Target, a BspA family leucine-rich repeat surface protein from Campylobacter (possibly a single domain of it): MKKYLANTKEELKALVKDQSIYLGDIDTSKITDMSYLFLYSKRKDFSGIETWDVSNVETMEAMFARCYSFNQDISGWDVRNIKNMNSLFSGCYAFNQDISGWNTSSVENMA

Starting binder, a 123-residue nanobody: QVQLVESGGGLVQAGGSLRLSCAASGSIKNILFMGWYRQAPGKERELVAAIISSGIIEYADSVKGRFTISRDNAKNTVYLQMNSLKPEDTAVYYCNFLEPKTPSPFGRDYDYWGKGTPVTVSS

Modelled complex:
């Protein structure tokens, strides 16, 4: 059972900004919008984020933008409902995970 | 070639105001971020303010309520109105535009930087 339930994007945003909170303790199952969530984040340790339920998320636009050290294995995320992934890893120069197994069939902005 | 040209920096007394502007020359189609960073001597470059394509505006906590970012999309220009300036605002201010190269999650972005405009706030 996760320690924190994020009911809104604003609650989730507040939880992830508190670097004393382990990301794996956050229940994200109600969240539909994760756009810009970690924009410019100085967080170095993203462990636990792989356990997030993202199955109801519809947008991750720029979610990790400017997270220069981000390299967490999120290949297991269920991204089937995501319509917008634009700039998701913009500036993630350290990112080197295999996400080729993601189901991106709902992504609308592929141009 | 795209070039960013900053203007409006200078020397000002504490409590004063400056308005920075940054204009892009050349063709930029899709801009994700338009914003300002600053770097004080001996410090890392830090975000001051940004306007994201969705209309979201982000400010550093240290400037909230004192600085206002705005844009003119027709001119590819971003502005920073800096009020109630403090000596700790002394830095070189850099304009930054981010143009997504592709719509994919792996898209490499074009990251444009100005040369910087110095701002000095005297006590």
């Amino acid at each position: 059972m996760k320690k924190y339930l994020a009911n809104t994007k604003e609650e989730l945003k507040a939880l992830v900004k508190d670097q004393s909170i382990y990301l794996g303790d956050i229940d994200t199952s109600k969240i539909t919008d994760m756009s810009y969530l970690f924009l410019y984040s100085k967080r170095k340790d993203f462990s636990g984020i792989e356990t997030w339920d993202v199955s109801n998320v519809e947008t991750m636009e720029a979610m990790f933008a400017r997270c220069y050290s981000f390299n967490q294995d999120i290949s297991g995320w269920d991204v089937r409902n995501i319509k917008n992934m634009n700039s998701l890893f913009s500036g993630c120069y350290a990112f080197n995970q295999d996400i080729s197994g993601w189901n991106t069939s709902s992504v609308e902005n592929m141009a | 070639q795209v070039q960013l040209v900053e203007s409006g920096g200078g020397l000002v007394q504490a409590g004063g105001s400056l308005r920075l502007s940054c204009a892009a020359s050349g063709s930029i189609k899709n801009i994700l971020f338009m914003g300002w960073y600053r770097q004080a001597p001996g410090k890392e470059r830090e975000l001051v303010a940004a306007i994201i394509s969705s209309g979201i505006i982000e400010y550093a906590d240290s400037v909230k309520g004192r600085f206002t970012i705005s844009r003119d999309n027709a001119k590819n220009t971003v502005y920073l109105q800096m009020n109630s300036l403090k000596p700790e605002d002394t830095a070189v201010y850099y304009c930054n535009f981010l143009e997504p190269k592709t719509p994919s999650p792996f898209g490499r972005d074009y990251d444009y930087w100005g040369k910087g405009t110095p701002v000095t706030v005297s006590s």

Numbering is sequential along each chain, with no antibody scheme applied. The site lies mostly in target loops and includes an aromatic patch (Y36, L39, Y40), the basic R66, and a largely hydrophobic stretch (M85 to S90, F95, I99, N109 to A111). The binder's CDR1 and CDR2 cover the aromatic patch, and CDR3 spans the rest. All structures, and all verdicts on whether binding rises, falls or holds, are computed rather than measured. Each step mutates the template, the best design up to that point.

## Step 1: F33R/N96Q

With F33R/N96Q installed, the nanobody is predicted to be an inferior binder. In the template, F33 in CDR1 packs against target L39, Y40 and A65, and N96 in CDR3 hydrogen-bonds to target R66. The variant has no reliable pose. A charge on a hydrophobic patch and a longer amide beside R66 are both plausible causes.

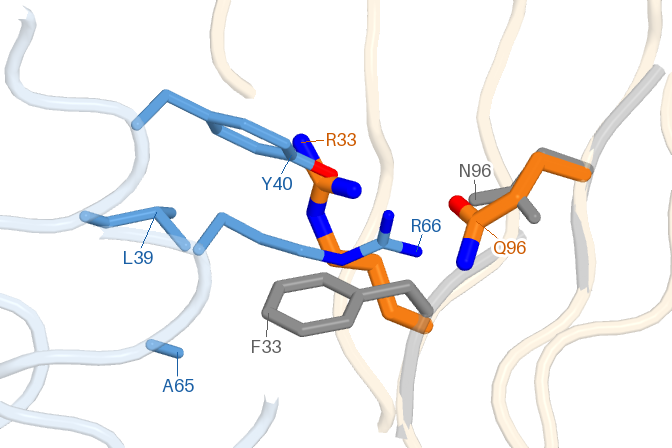
F33R/N96Q laid onto the template's pose near target L39, Y40, A65 and R66, with old side chains gray, new ones orange and target residues blue. Only one of the repeated predictions is pictured each time, with dashes for its possible hydrogen bonds; the text follows the consensus of the predictions, so the two can differ.

## Step 2: N96Y/F106L/D111L

Relative to the template, N96Y/F106L/D111L lowers predicted affinity. These CDR3 mutations replace the polar partners of target R66, including the salt-bridging D111, and shrink the side chain resting on target F95 and I99. The variant cannot be placed with confidence. Surrounding an arginine with bulky, uncharged groups may be costly, but no mutation is isolated.

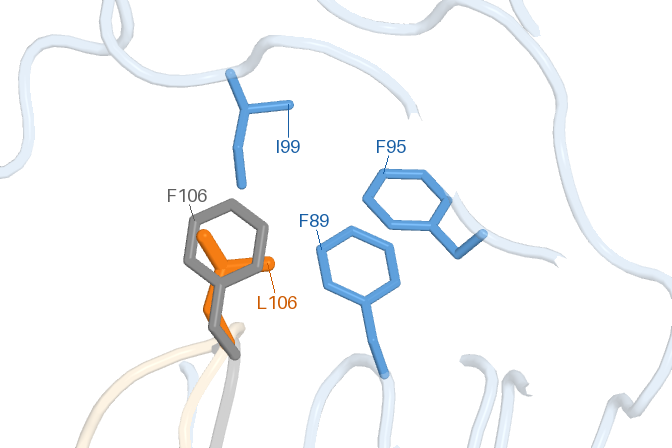
F106L beside target F89, F95 and I99.

## Step 3: F33Y/P105I/D111E

The binder is changed by F33Y/P105I/D111E, with no net effect on predicted binding. The pose shifts, and Y33 retains only target L39. I105 in CDR3 keeps the proline's contact with target M85 and its backbone pairing with F89, and adds pairing with L88. E111 still salt-bridges target R66 and also hydrogen-bonds to Y40. Gains such as a salt bridge from binder E44 to target K42 appear to offset lost packing on the aromatic patch.

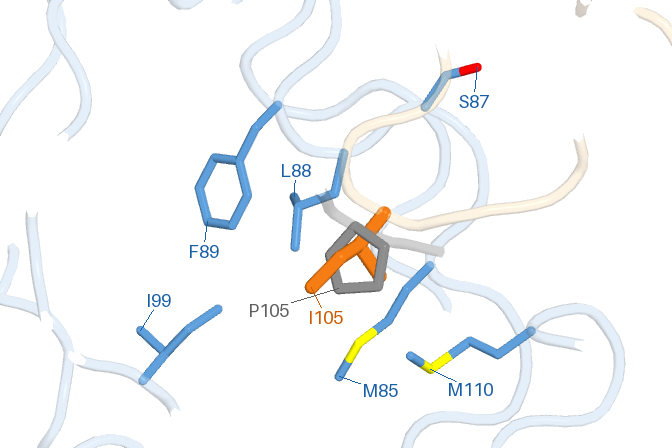
P105I among target M85, L88, F89 and M110.

## Step 4: P103V/D111N

Introduced into CDR3, P103V/D111N is a predicted setback for binding. Template P103 lies against target N109, M110 and A111, and valine lacks its ring constraint on the backbone. Asparagine keeps the size of D111 but cannot form its salt bridge with target R66. With no dependable pose, either change could be responsible.

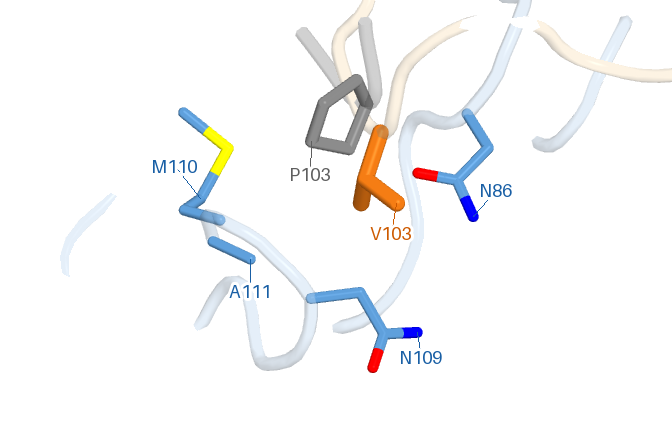
P103V near target N109, M110 and A111.

## Step 5: N96R/D109R

Variant N96R/D109R is computed to be affinity-lowering. Template N96 hydrogen-bonds to target R66, and D109 in CDR3 to target S90. The variant settles into no convincing pose, perhaps because it brings long, positive side chains toward a site that already holds an arginine.

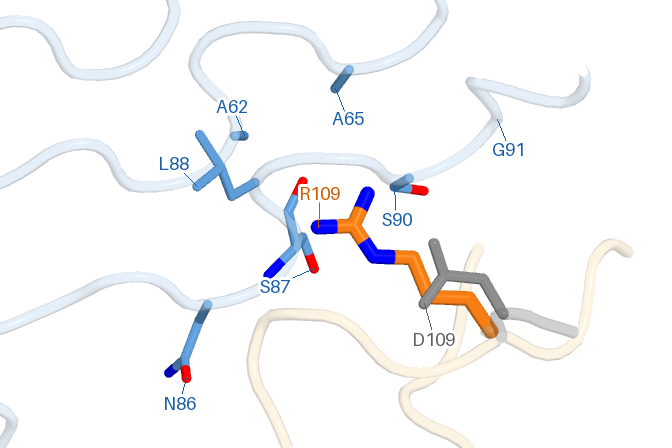
D109R laid onto the template's pose near target N86, S87 and S90.

## Step 6: D111E

Following D111E, the complex shows essentially unchanged predicted binding. The longer acid keeps the salt bridge with target R66 and also packs against it. As the pose shifts, binder S104 gains a backbone hydrogen bond with target S87, while binder N96 loses its bond to R66 and some packing on target Y36 and M110 lapses. Either acid seems to serve here.

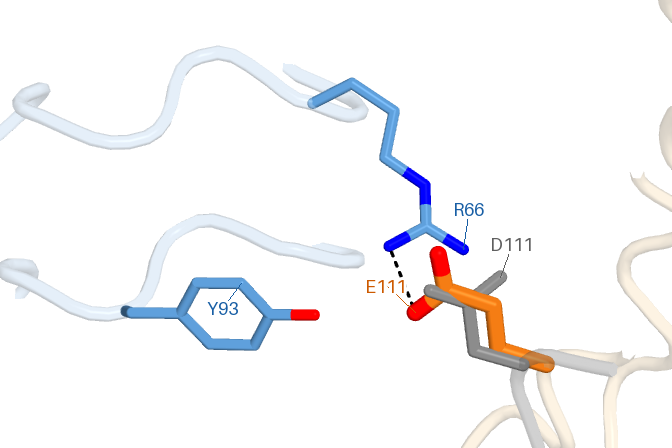
D111E beside target R66 and Y93.

## Step 7: I56V/S104A/D111N

With I56V/S104A/D111N installed, the design is expected to bind less well. I56 in CDR2 packs on target Y36, whereas S104 in CDR3 only grazes target M85 and S87. No credible pose emerges. D111N is shared with step 4, which makes it a suspect, although it is not tested alone.

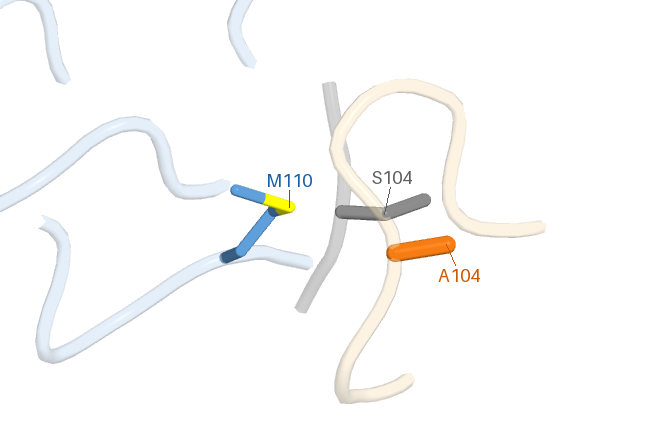
S104A near target M110.

## Step 8: I52V/F106L

Against the template, I52V/F106L keeps predicted affinity near baseline. V52 in CDR2 stays on target Y36 but no longer reaches L39. L106 keeps target F95 and trades I99 for F89. Both positions seem to accept a smaller hydrophobe, which suggests that the loss in step 2 owes more to N96Y or D111L.

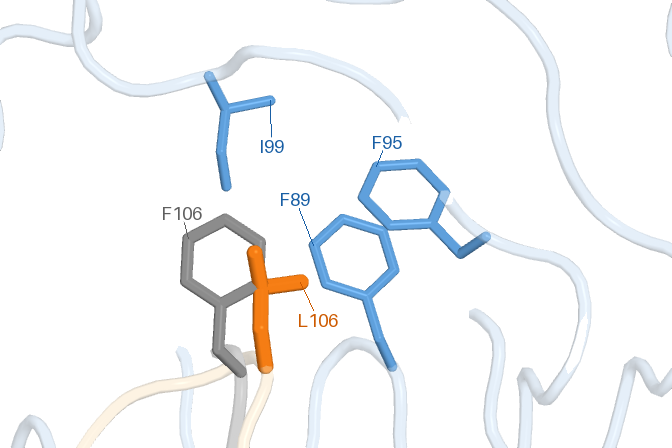
F106L against target F89, F95 and I99.

## Step 9: N96H

The binder is changed by N96H alone, and the predicted result is impairment. Asparagine hydrogen-bonds to target R66, while the histidine variant yields no trustworthy pose. That bond lapses without penalty in step 6, so its loss is an incomplete explanation. Every replacement tried at 96 is larger than asparagine, suggesting limited room.

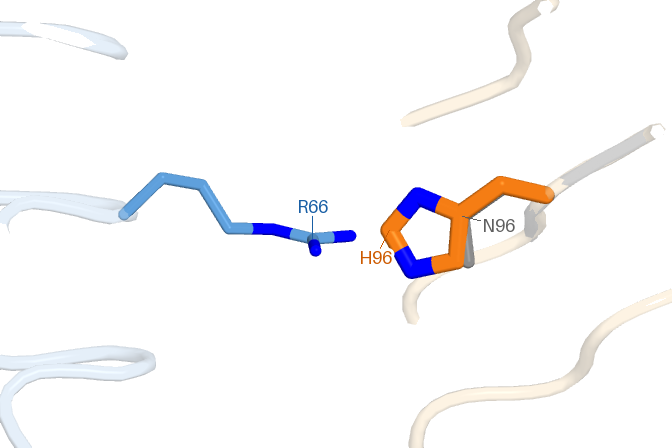
N96H laid onto the template's pose beside target R66.

## Step 10: L32G/S53G/D111G

Introduced together, L32G/S53G/D111G set predicted binding back. L32 in CDR1 lightly brushes target Y36, E61, A62 and S87, S53 in CDR2 skims Y36, and D111 salt-bridges target R66. The variant lacks a well-defined pose. Glycines remove these side chains and may loosen all the CDRs at once.

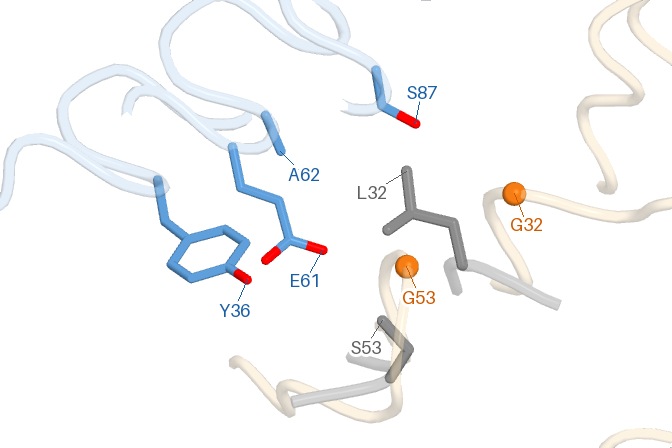
L32G/S53G near target Y36, E61, A62 and S87.

## Step 11: S104G

Variant S104G is computed to be affinity-enhancing and becomes the template. Where serine makes only glancing contact, the glycine backbone hydrogen-bonds to target N86 and pairs with the backbones of S87 and N109. Removing the side chain probably lets CDR3 lie closer or bend more favorably.

The pose shifts as well. Binder L32 and F33 engage target Y36, and binder S53 hydrogen-bonds to target E61. In exchange, binder L47, I52 and S54 lose packing on target Y40, L39 and Y36, respectively.

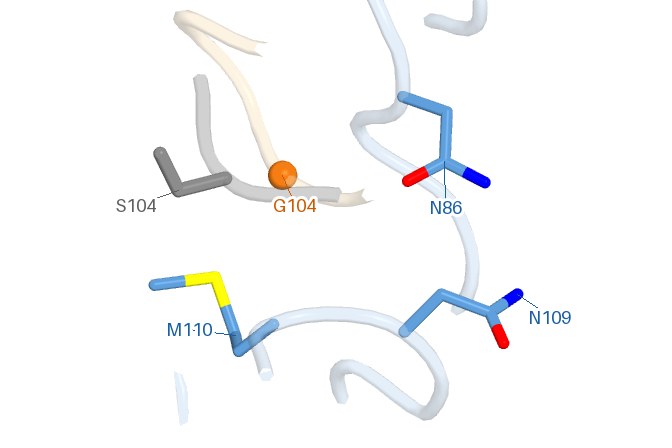
S104G beside target N86, N109 and M110.

## Step 12: K29R/F33Y/I56S

Following K29R/F33Y/I56S, the complex shows improved predicted binding, and all three mutations are carried forward. Position 29 in CDR1 has no stable target contact before or after. Y33 packs on target Y36 and L39 just as F33 does, and S56 gives up a marginal contact with target D33. The contacts do not explain the gain, and no single mutation can be credited.

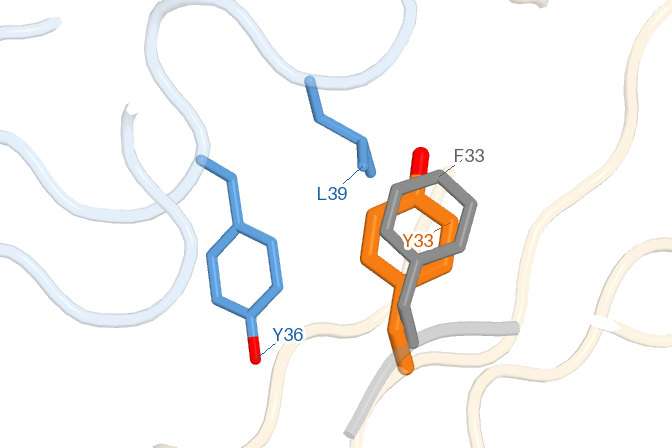
F33Y against target Y36 and L39.

## Step 13: I52V/D111E

With I52V/D111E installed, the nanobody is predicted to be an equivalent binder. V52 still packs on target Y36. E111 keeps the salt bridge with target R66 and the hydrogen bond to Y40, and adds packing on Y40. Binder L32 and Y33 lose interactions with target Y36, and binder E58 loses its salt bridge with target K9. These changes apparently balance, and the template stands.

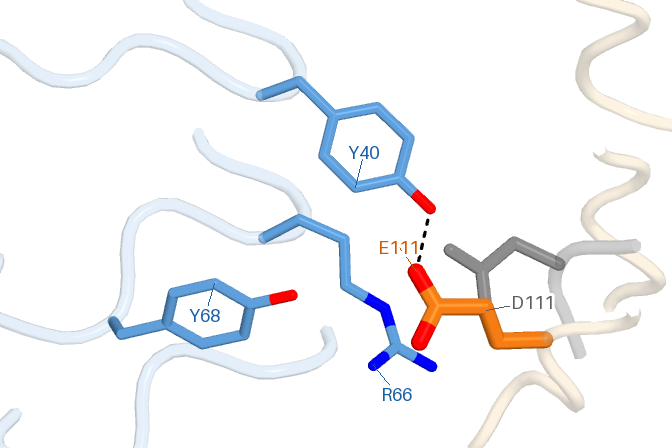
D111E among target Y40, R66 and Y68.

## Step 14: L32F/S53A/P105Y

Compared with the template, L32F/S53A/P105Y reduces predicted affinity. F32 stays on target Y36 but trades E61 for S87. Y105 keeps the proline's packing and backbone pairing and also reaches target I99. A53 cannot form the serine's hydrogen bond to target E61. Losing contact with E61 may outweigh the added packing, though a cost from the bulky Y105 cannot be excluded.

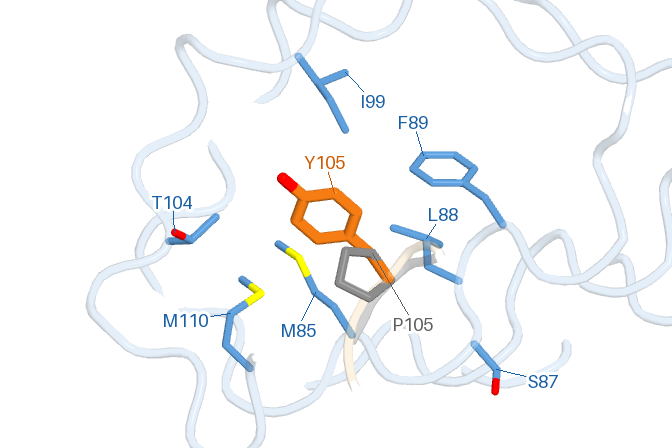
P105Y among target M85, L88, F89, I99 and M110.

## Step 15: G104R/D109E/Y110F

CDR3 is changed by G104R/D109E/Y110F, and severe impairment of binding is predicted. Template G104 bonds through its backbone to target N86 and S87, D109 links target R66, S87 and S90, and Y110 scarcely meets R66. No reliable pose remains. Given step 11, crowding by arginine at 104 is the likeliest cause, but the other mutations may contribute.

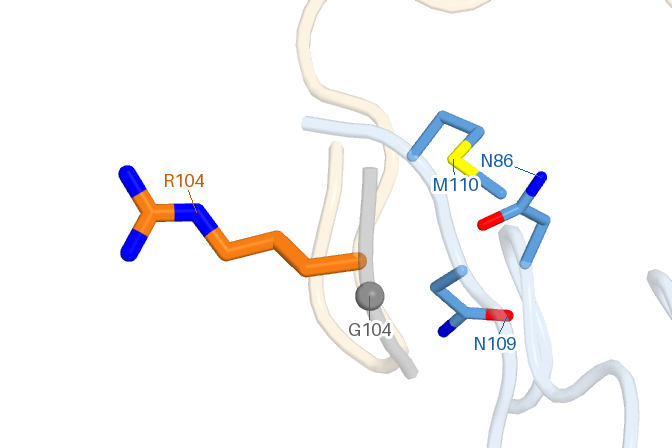
G104R near target N86, N109 and M110.

## Step 16: D109S/D111Q

Introduced into the template, D109S/D111Q is neutral for predicted binding and is not retained. Both salt bridges to target R66 disappear, as does the hydrogen bond to S87. However, S109 still hydrogen-bonds to target R66 and S90, and Q111 still bonds to target Y40 and packs on R66. On this template, suitable polar side chains can apparently stand in for the acids.

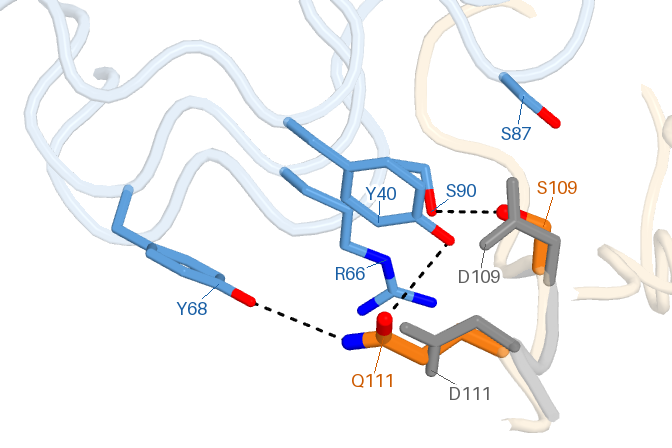
D109S/D111Q among target Y40, R66, S87 and S90.

## Step 17: L32Y/I52L

Variant L32Y/I52L is predicted to be affinity-enhancing and becomes the template. Y32 keeps the leucine's packing on target Y36 and E61, loses its backbone bond to Y36, and hydrogen-bonds to target S87. L52 packs on Y36 as isoleucine does. Binder D61 also no longer sits close to the like-charged target E10. The tyrosine hydroxyl, absent from F32 in step 14, may help, but the two mutations are not separated.

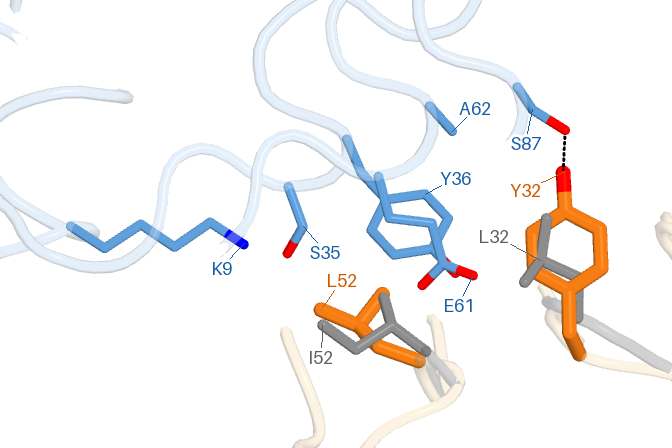
L32Y/I52L near target Y36, E61 and S87.

## Step 18: L52T/G107A

Following L52T/G107A, the complex shows greatly impaired predicted binding. T52 still touches target Y36, and A107 in CDR3 gains a backbone hydrogen bond to target S90, which glycine only skirts. Elsewhere, binder S53 loses target E61, binder E58 loses target K9, and binder P105 loses target M85. A polar side chain on the aromatic patch or a less flexible CDR3 could underlie these scattered losses.

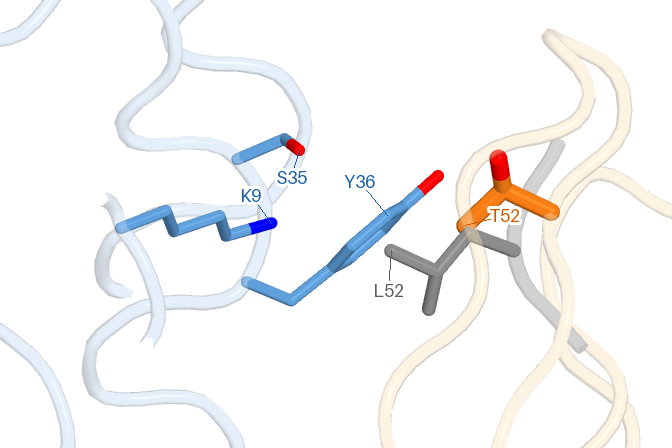
L52T near target K9, S35 and Y36.

## Final design and target preferences

The best design comes from step 17 and carries K29R/L32Y/F33Y/I52L/I56S/S104G: QVQLVESGGGLVQAGGSLRLSCAASGSIRNIYYMGWYRQAPGKERELVAAILSSGSIEYADSVKGRFTISRDNAKNTVYLQMNSLKPEDTAVYYCNFLEPKTPGPFGRDYDYWGKGTPVTVSS

It is predicted to bind far better than the starting nanobody, with moderate confidence in the modelled interface.

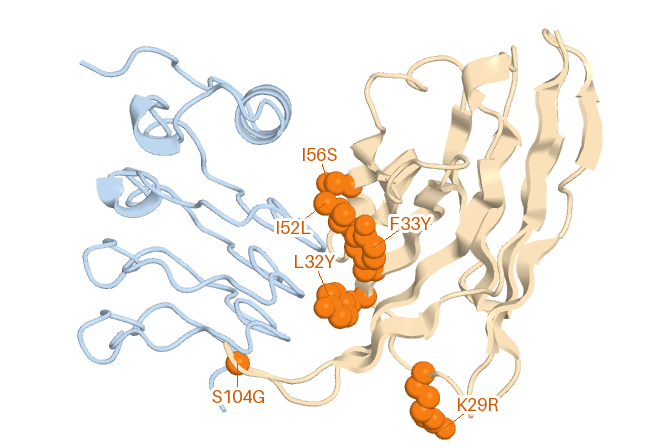
The final complex, with the target pale blue, the binder pale orange and side chains that differ from the start as orange spheres.

The predictions favor a CDR3 that lies backbone to backbone with target S87 to F89. Glycine at binder position 104 is the only gain traced to a single mutation. Next to it, P105 and F106 cover target M85, L88, F89, F95, I99 and M110, and isoleucine at 105 and leucine at 106 appear tolerated.

On target Y36 and L39, the models favor aromatic and aliphatic side chains, represented by binder Y32, Y33 and L52. Binder S53 supplies a hydroxyl to target E61, and binder E58 an acid to target K9 and K13. Around target Y40, R66 and S90, they favor asparagine at binder 96 and hydrogen-bonding side chains at 109 and 111, where acids fit but are not essential on the later template.

The predictions disfavor enlarging binder position 96 or restoring a side chain at 104. Arginine at 33 or 109, valine at 103, alanine or glycine at 53, leucine, glycine or asparagine at 111, and L52T/G107A also warrant caution, although each appears only in combined mutations.